# Designing a nanobody against a bacterial family 28 glycosyl transferase

Target sequence: MIFVTVGTQLAFDRLIEAVDVWAGNNPGETVFAQIGPGQYKPKNCTFADFVPPDKANELIRTADLIISHAGMGSILTALKYQKPILVLPRKASLGEHRNEHQLATAKWLGRKPGVFVADEANDIATILSSRSQLKSGDGISEYAQPAFTDRLKDCIDLA

Starting nanobody, numbered sequentially along its chain: EVQLVESGGGLVQAGGSLRLFCAASGFTFGYAPVAWLRQAPGKRREWVALIIGESRTEYADSVKDRFTISRDNAKNTVSLQMNSLKPEDTAIYFCARIQDFRVDLWGQGTQVTVSS

The two are predicted to dock like this:
């Protein structure tokens, strides 16, 4: 089962549509999507606008693959449960976010084993064509390097 | 609605202990970074503790070895155990979610008052 999430606050129709098109060409794959406030309703995936936190956690723990926006929380949670995660960063230039901070998240965390980054929506199908090669990494503890931790402290101090 | 709610504050004698809780509503913490900050009257808000993932923790020097941050994903909470409290620890304590190298969600805060 593949779990797709855009989080709960912002629409991400570009991601949902790309996954939906892929799922239509791969009917043997079971896909469930949390689409948030999105307007695009997938035709080839089951979906909900929102799932309760305990259900969302169970979906992540039982999924074979996570497909998500490039949110720090989603990536770190997938790494903790040793789940492979494919991310597409939101782009401020497309009105998907008010800034380009998800590109920074993808830069810092996309080099970690088990994190796969699509640069554009049409890269999703290409990456998924090698789905059997999407393997999890060793977990989250190796990703709490001093540089990453220092960057987080810096953002807290500026808050 | 997406929010953080702090609880567990109150009045305590110096040398005492309190445990603060931060509950997430409308979203799941998972293993996202979460921080505790505090603001004493007339002072800037200052960072106190940070948890990254399951168990990676960092502390400000002023609270190191006295405070412990932990997470309980079954209850969808992050907590701060505060031991050996001093009058200097008197402040409003806030939890904060960090997303994409920004604090993107704050709680309303809980008051901790340490009497001498």
């Amino acid at each position: 089962m593949i779990f797709v999430t855009v989080g709960t606050q912002l629409a991400f129709d570009r991601l949902i549509e790309a996954v939906d098109v892929w799922a239509g060409n791969n009917p043997g794959e079971t896909v469930f999507a949390q689409i948030g406030p999105g307007q695009y309703k997938p035709k080839n995936c089951t979906f909900a606008d929102f799932v309760p936190p305990d259900k969302a956690n169970e979906l992540i723990r039982t999924a074979d693959l996570i497909i998500s926006h490039a949110g720090m929380g989603s990536i770190l949670t997938a790494l903790k449960y040793q789940k492979p995660i494919l991310v597409l960063p939101r782009k401020a230039s497309l009105g998907e976010h008010r800034n380009e901070h998800q590109l920074a998240t993808a830069k810092w965390l996309g080099r970690k084993p088990g994190v796969f980054v699509a640069d554009e929506a049409n890269d999703i199908a290409t990456i998924l064509s090698s789905r059997s090669q999407l393997k999890s990494g060793d977990g989250i503890s190796e990703y709490a390097q001093p540089a990453f931790t220092d960057r987080l402290k810096d953002c807290i101090d500026l808050a | 609605e997406v929010q953080l709610v702090e609880s567990g504050g109150g009045l305590v004698q110096a040398g005492g202990s309190l445990r603060l809780f931060c509950a997430a509503s409308g979203f799941t913490f998972g293993y996202a970074p979460v921080a505790w900050l505090r603001q004493a009257p007339g002072k800037r808000r200052e960072w106190v503790a940070l948890i990254i993932g399951e168990s990676r923790t960092e502390y400000a020097d002023s609270v190191k070895d006295r405070f412990t941050i932990s997470r309980d994903n079954a209850k969808n909470t992050v907590s701060l155990q505060m031991n050996s409290l001093k009058p200097e620890d008197t402040a409003i304590y806030f939890c904060a979610r960090i997303q994409d190298f920004r604090v993107d969600l704050w709680g309303q805060g809980t008051q901790v008052t340490v009497s001498s």

All structures and binding outcomes here are computed predictions, not measurements.

## Round 1: E58D/D100G

What happens when the binder's acid at 58 in CDR2 is shortened and its acid at 100 in CDR3 is removed?

Result: E58D/D100G is predicted to be harmful. Neither the start nor this variant can be placed reliably on the target, so contacts offer no explanation. The start remains the working design.

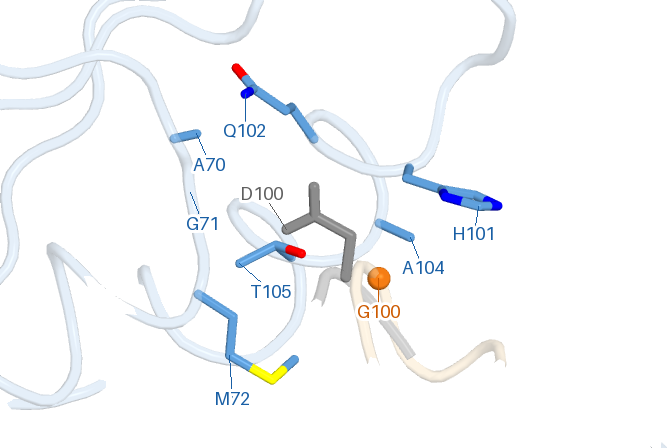
D100G, with the old side chain gray, the new residue orange and target residues, including M72, H101 and Q102, blue. Here and below, any dashes link polar atoms that lie close in one sampled model; the text follows the consensus of the predictions, so the two can differ.

## Round 2: G26Y/Y31F/D100T

How do two aromatic mutations in CDR1 fare alongside threonine at 100?

Result: G26Y/Y31F/D100T is predicted to be helpful and becomes the working design. A defined binding mode emerges. Binder F31 lies against target L76, T77, K80 and Y81, with a backbone hydrogen bond to T77. Binder T100 meets target H101 and Q102, while Y26 grazes target T8, F50 and P53. Phenylalanine may suit its largely nonpolar surroundings, but this round cannot apportion the credit.

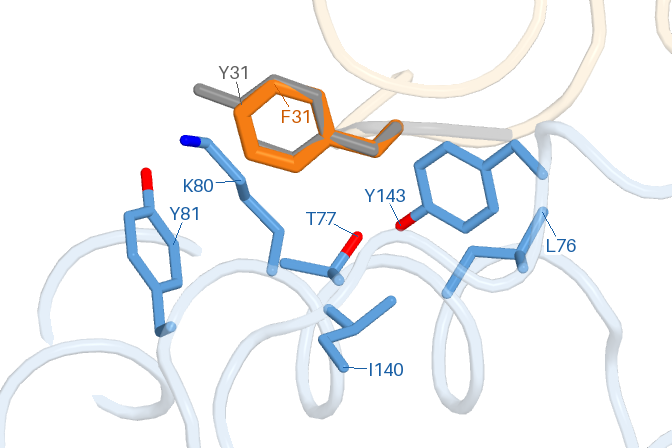
Y31F among target L76, T77, K80 and Y81.

## Round 3: E54D

Does the length of the acid at 54 in CDR2 matter?

Result: E54D is predicted to be helpful and is kept. Both acids rest against target K80 and form a salt bridge with it, so the contacts do not explain the gain. Aspartate may lose less flexibility on pairing.

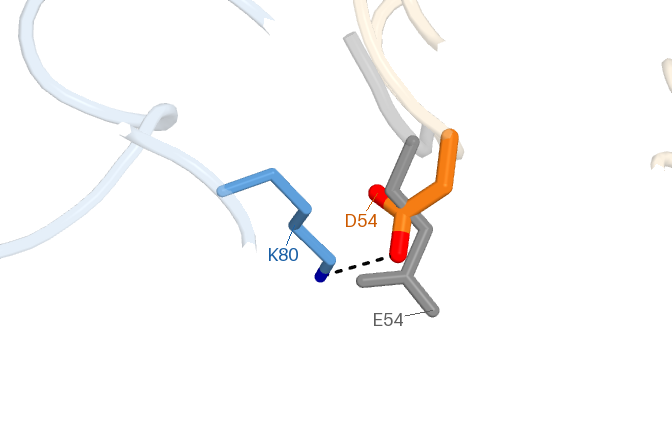
E54D beside target K80.

## Round 4: F31Q/I52F/F101H

What if two binder phenylalanines turn polar while CDR2 gains a ring?

Result: F31Q/I52F/F101H is predicted to be very harmful and is dropped. The variant has no reliable placement. Previously, F31 covered its patch around target T77, I52 touched target T149 and L152, and F101 in CDR3 sat among target M72, T105, W108, F148, R151 and L152. Lost hydrophobic contact or crowding could be responsible.

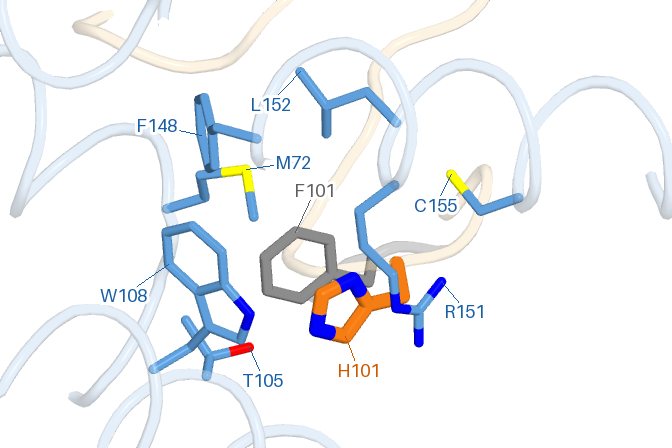
F101H, overlaid on the earlier pose, among target M72, W108, F148 and L152.

## Round 5: F101Y

What does a single hydroxyl on the ring at 101 do?

Result: On its own, F101Y is predicted to be very harmful, and a credible complex no longer forms in the model. The mostly hydrophobic pocket around target M72, W108 and F148 probably lacks room or a hydrogen-bond partner for the hydroxyl. Binder F101 stays.

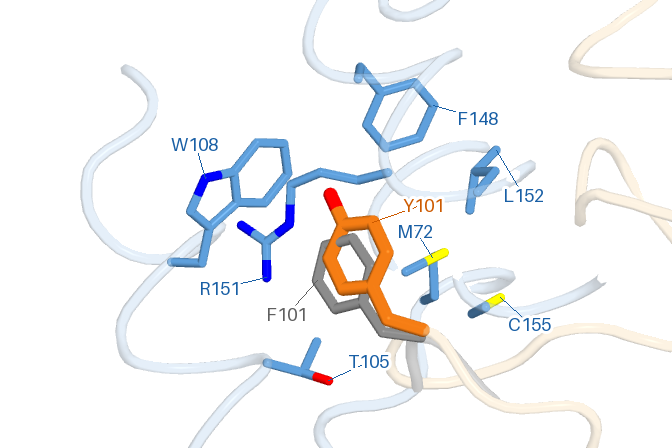
F101Y among target M72, W108, F148 and L152.

## Round 6: L50K/R56N/R97K

How does the binder respond to rearranging its basic side chains in CDR2 and CDR3?

Result: L50K/R56N/R97K is predicted to be strongly harmful and is rejected. In the working design, L50 contacts target I156, R56 contacts target A144 and R97 skims target Q9. The variant's position is uncertain. Placing charged lysine against a hydrophobic isoleucine is a plausible cause, though it is not tested alone.

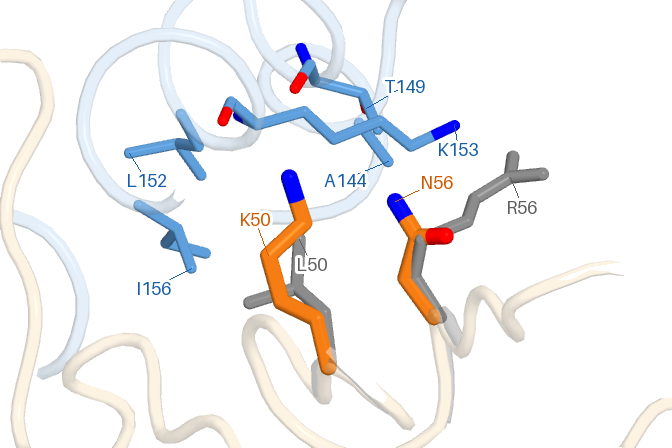
L50K/R56N, overlaid on the earlier pose, near target A144, L152, K153 and I156.

## Round 7: Y26W/F31G

What follows from enlarging one CDR1 ring and deleting another?

Result: Y26W/F31G is predicted to be harmful, so the working design stands. Binder G31 retains the backbone hydrogen bond to target T77 but loses all of phenylalanine's packing. W26 only brushes target T8 and F50, whereas tyrosine rested on F50. These losses seem to outweigh a new contact between binder L50 and target L152.

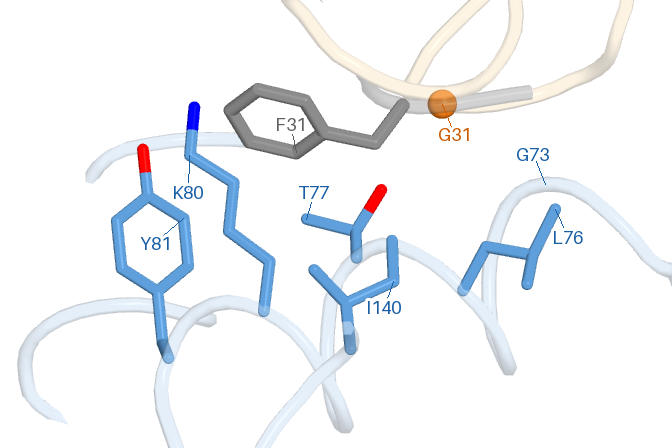
F31G facing target L76, T77, K80 and Y81.

## Round 8: P33R/G53F

What happens when two small residues, in CDR1 and CDR2, become bulky?

Result: Together, P33R/G53F are predicted to be very harmful, and neither is kept. Binder P33 had nestled against target M72, L76 and L152, with G53 just reaching target I140. No dependable fit remains, perhaps because arginine brings charge into a hydrophobic patch or because either replacement is too large.

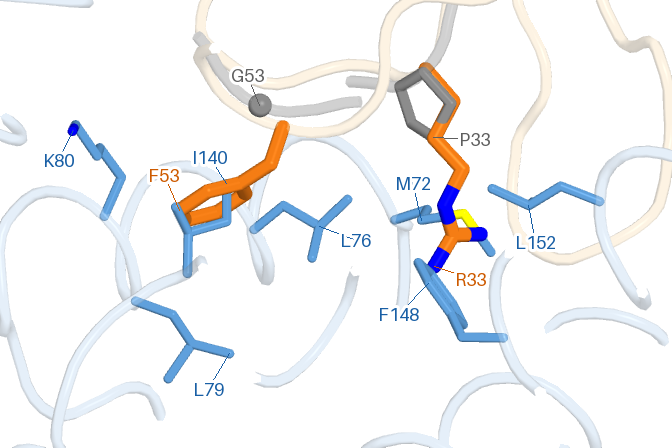
P33R/G53F, overlaid on the earlier pose, near target M72, L76, I140 and L152.

## Round 9: Y26G

What does returning binder position 26 to glycine reveal?

Result: Y26G is predicted to be harmful, and tyrosine stays. Glycine makes a backbone hydrogen bond to target T8, and binder L50 gains target L152, but the ring contact with target F50 disappears. This suggests that Y26 contributed to the gain in round 2.

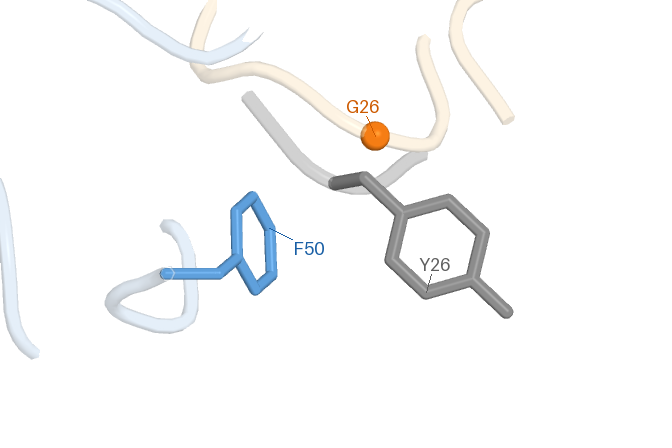
Y26G beside target F50.

## Round 10: T28Y/R56I

How do an aromatic at 28 in CDR1 and a branched hydrophobe at 56 in CDR2 fare?

Result: T28Y/R56I is predicted to be helpful and is carried forward. Threonine reached only target P53, whereas tyrosine also covers A56, N57 and I60 on that helix and hydrogen-bonds to N57. Binder I56 adds target I140 and Y143 to arginine's contact with A144. Elsewhere, binder L50 gains target L152, while D54 loses its packing against target K80. Both mutations broaden the contact surface, so either could contribute.

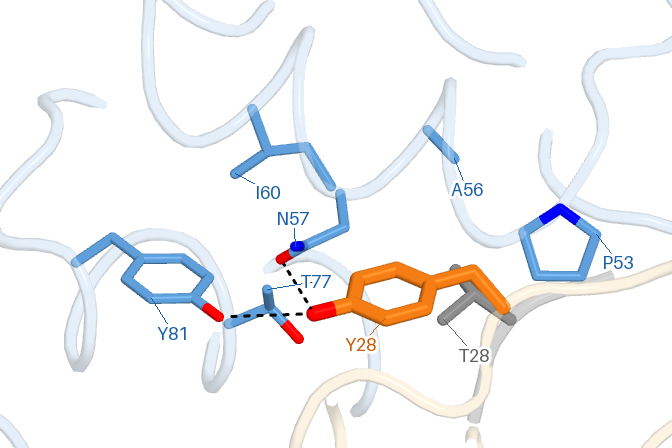
T28Y against target P53, A56, N57 and I60.

## Round 11: F29L

Does exchanging phenylalanine for leucine at 29 in CDR1 make a difference?

Result: F29L is predicted to be helpful and joins the working design. Neither side chain touches the target consistently. Binder Y28 gains target T77 while F31 loses target L76, hinting at a shift in the loop, but the cause of the benefit is unclear.

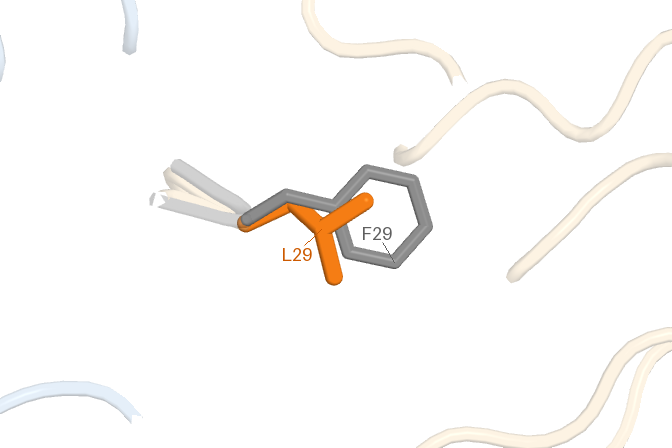
F29L, with no target residue near enough to show.

## Round 12: Y28T

What if position 28 goes back to threonine while I56 stays?

Result: Y28T is predicted to be very harmful and is discarded. Only the contact with target P53 survives, with A56, N57, I60, T77 and the hydrogen bond all lost. This single reversion shows that the side chain at 28 matters in its own right.

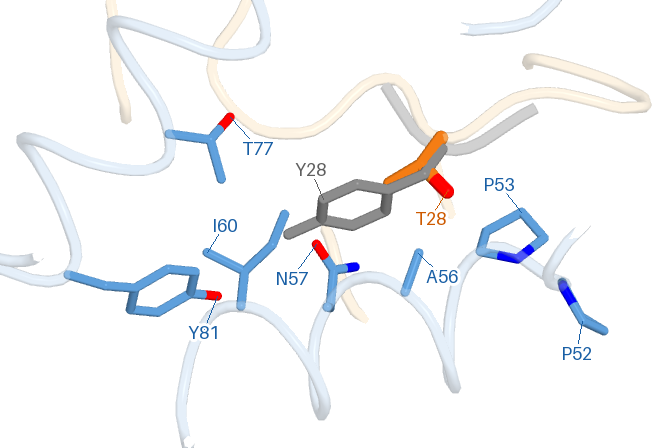
Y28T near target P53, A56, N57, I60 and T77.

## Round 13: Y28F/R102E

What comes of removing the hydroxyl at 28 and reversing the charge at 102 in CDR3?

Result: Predicted to be helpful, Y28F/R102E becomes the working design. Binder F28 still covers target P53, A56, N57 and I60, without the hydrogen bond or the T77 contact. Arginine at 102 touched and hydrogen-bonded to target H101, whereas glutamate hydrogen-bonds to both target N99 and H101. Binder Q99 trades packing against target M72 for a hydrogen bond between their backbones, and binder N76 leaves target P53. The hydroxyl seems dispensable, although neither mutation can claim the gain alone.

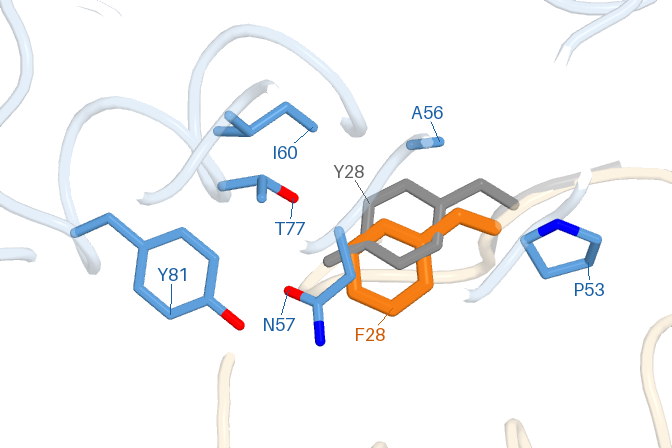
Y28F against target P53, A56, N57 and I60.

## Round 14: Y26F/D54S

How does the binder fare without the hydroxyl at 26 and the charge at 54?

Result: Y26F/D54S is predicted to be harmful and is set aside. F26 still meets target F50, while S54 replaces the salt bridge to target K80 with hydrogen bonds to K80 and E142. Other contacts shift both ways: for example, binder I52 trades target F148 for T149, and I56 loses target I140. The missing charge pair is a plausible cause, but Y26F may share the blame.

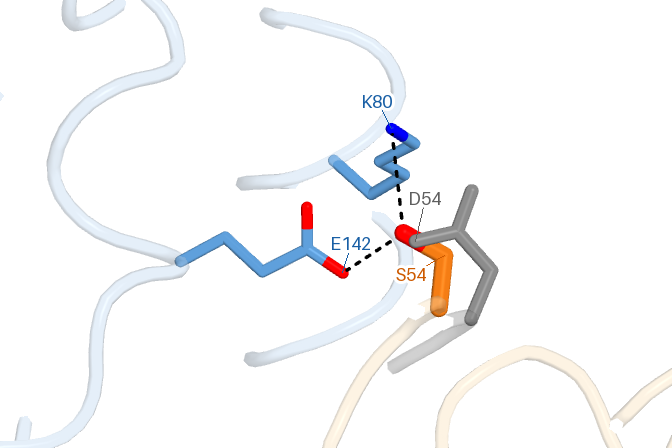
D54S beside target K80 and E142.

## Round 15: F28T

How does threonine compare with phenylalanine at 28?

Result: F28T is predicted to be strongly harmful, so F28 remains. Threonine touches target P53 and A56 but misses N57 and I60, and binder N76 regaining target P53 does not compensate. As in round 12, spanning this helix appears to call for a large side chain.

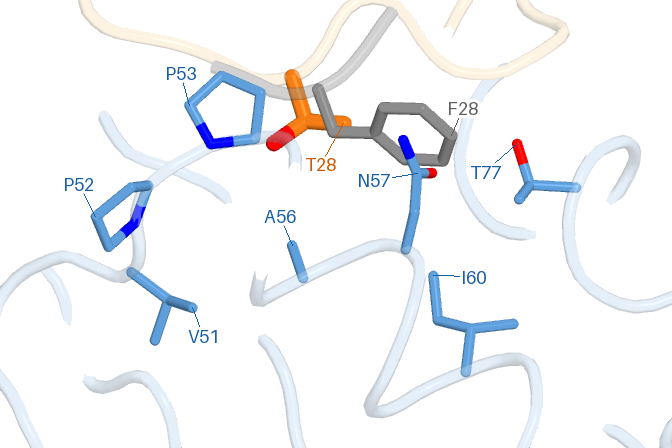
F28T near target P53, A56, N57 and I60.

## Round 16: F28A/F31I/L105F

What if two CDR1 rings become aliphatic while CDR3 gains a ring?

Result: F28A/F31I/L105F is predicted to be very harmful and is not adopted. A28 reaches only target P53, and I31 loses target Y81 and the backbone hydrogen bond to T77. F105 sits more fully against target Q9 than leucine did, but binder V2, Y26 and R97 lose their respective contacts with target Q9, F50 and T8. Shrinking residue 28 probably contributes, given the threonine results.

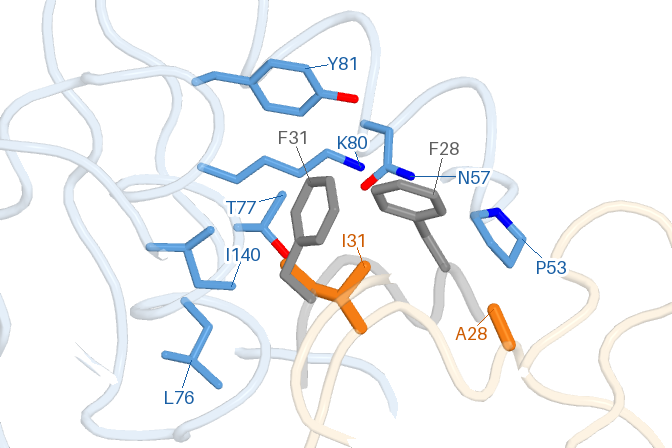
F31I/F28A near target P53, N57, L76, T77, K80 and Y81.

## The resulting design

The best design comes from round 13 and carries G26Y/T28F/F29L/Y31F/E54D/R56I/D100T/R102E. It is predicted to bind far better than the start, with a confidently modelled interface.

Final sequence: EVQLVESGGGLVQAGGSLRLFCAASYFFLGFAPVAWLRQAPGKRREWVALIIGDSITEYADSVKDRFTISRDNAKNTVSLQMNSLKPEDTAIYFCARIQTFEVDLWGQGTQVTVSS

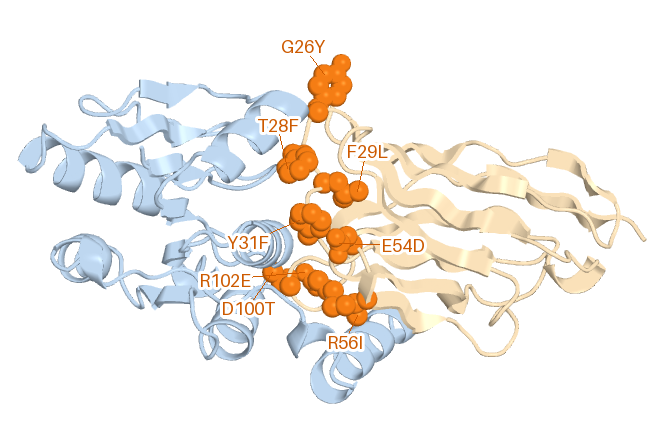
The final complex, with the target pale blue, the binder pale orange and side chains that differ from the start as orange spheres.

## What this target wants

The predictions favor aromatic side chains at four binder positions: phenylalanine at 101 in the pocket around target M72, W108 and F148, phenylalanine or tyrosine at 28 along target P53 to I60, tyrosine at 26 against target F50, and phenylalanine at 31 beside target T77 and Y81. Single mutations support the first three, while the evidence for 31 comes from combinations.

Around these, the favored design sets nonpolar P33, L50, I52 and I56 against a hydrophobic surface that includes target I140, L152 and I156. Binder D54 pairs with target K80, and T100 and E102 engage the region around target H101. Leucine is preferred to phenylalanine at 29, apparently indirectly.

The predictions argue against small residues at 26 or 28 and against a hydroxyl on the ring at 101. Less certainly, they also discourage losing the ring at 31, adding charge at 33 or 50, adding bulk at 52 or 53, and neutralizing 54.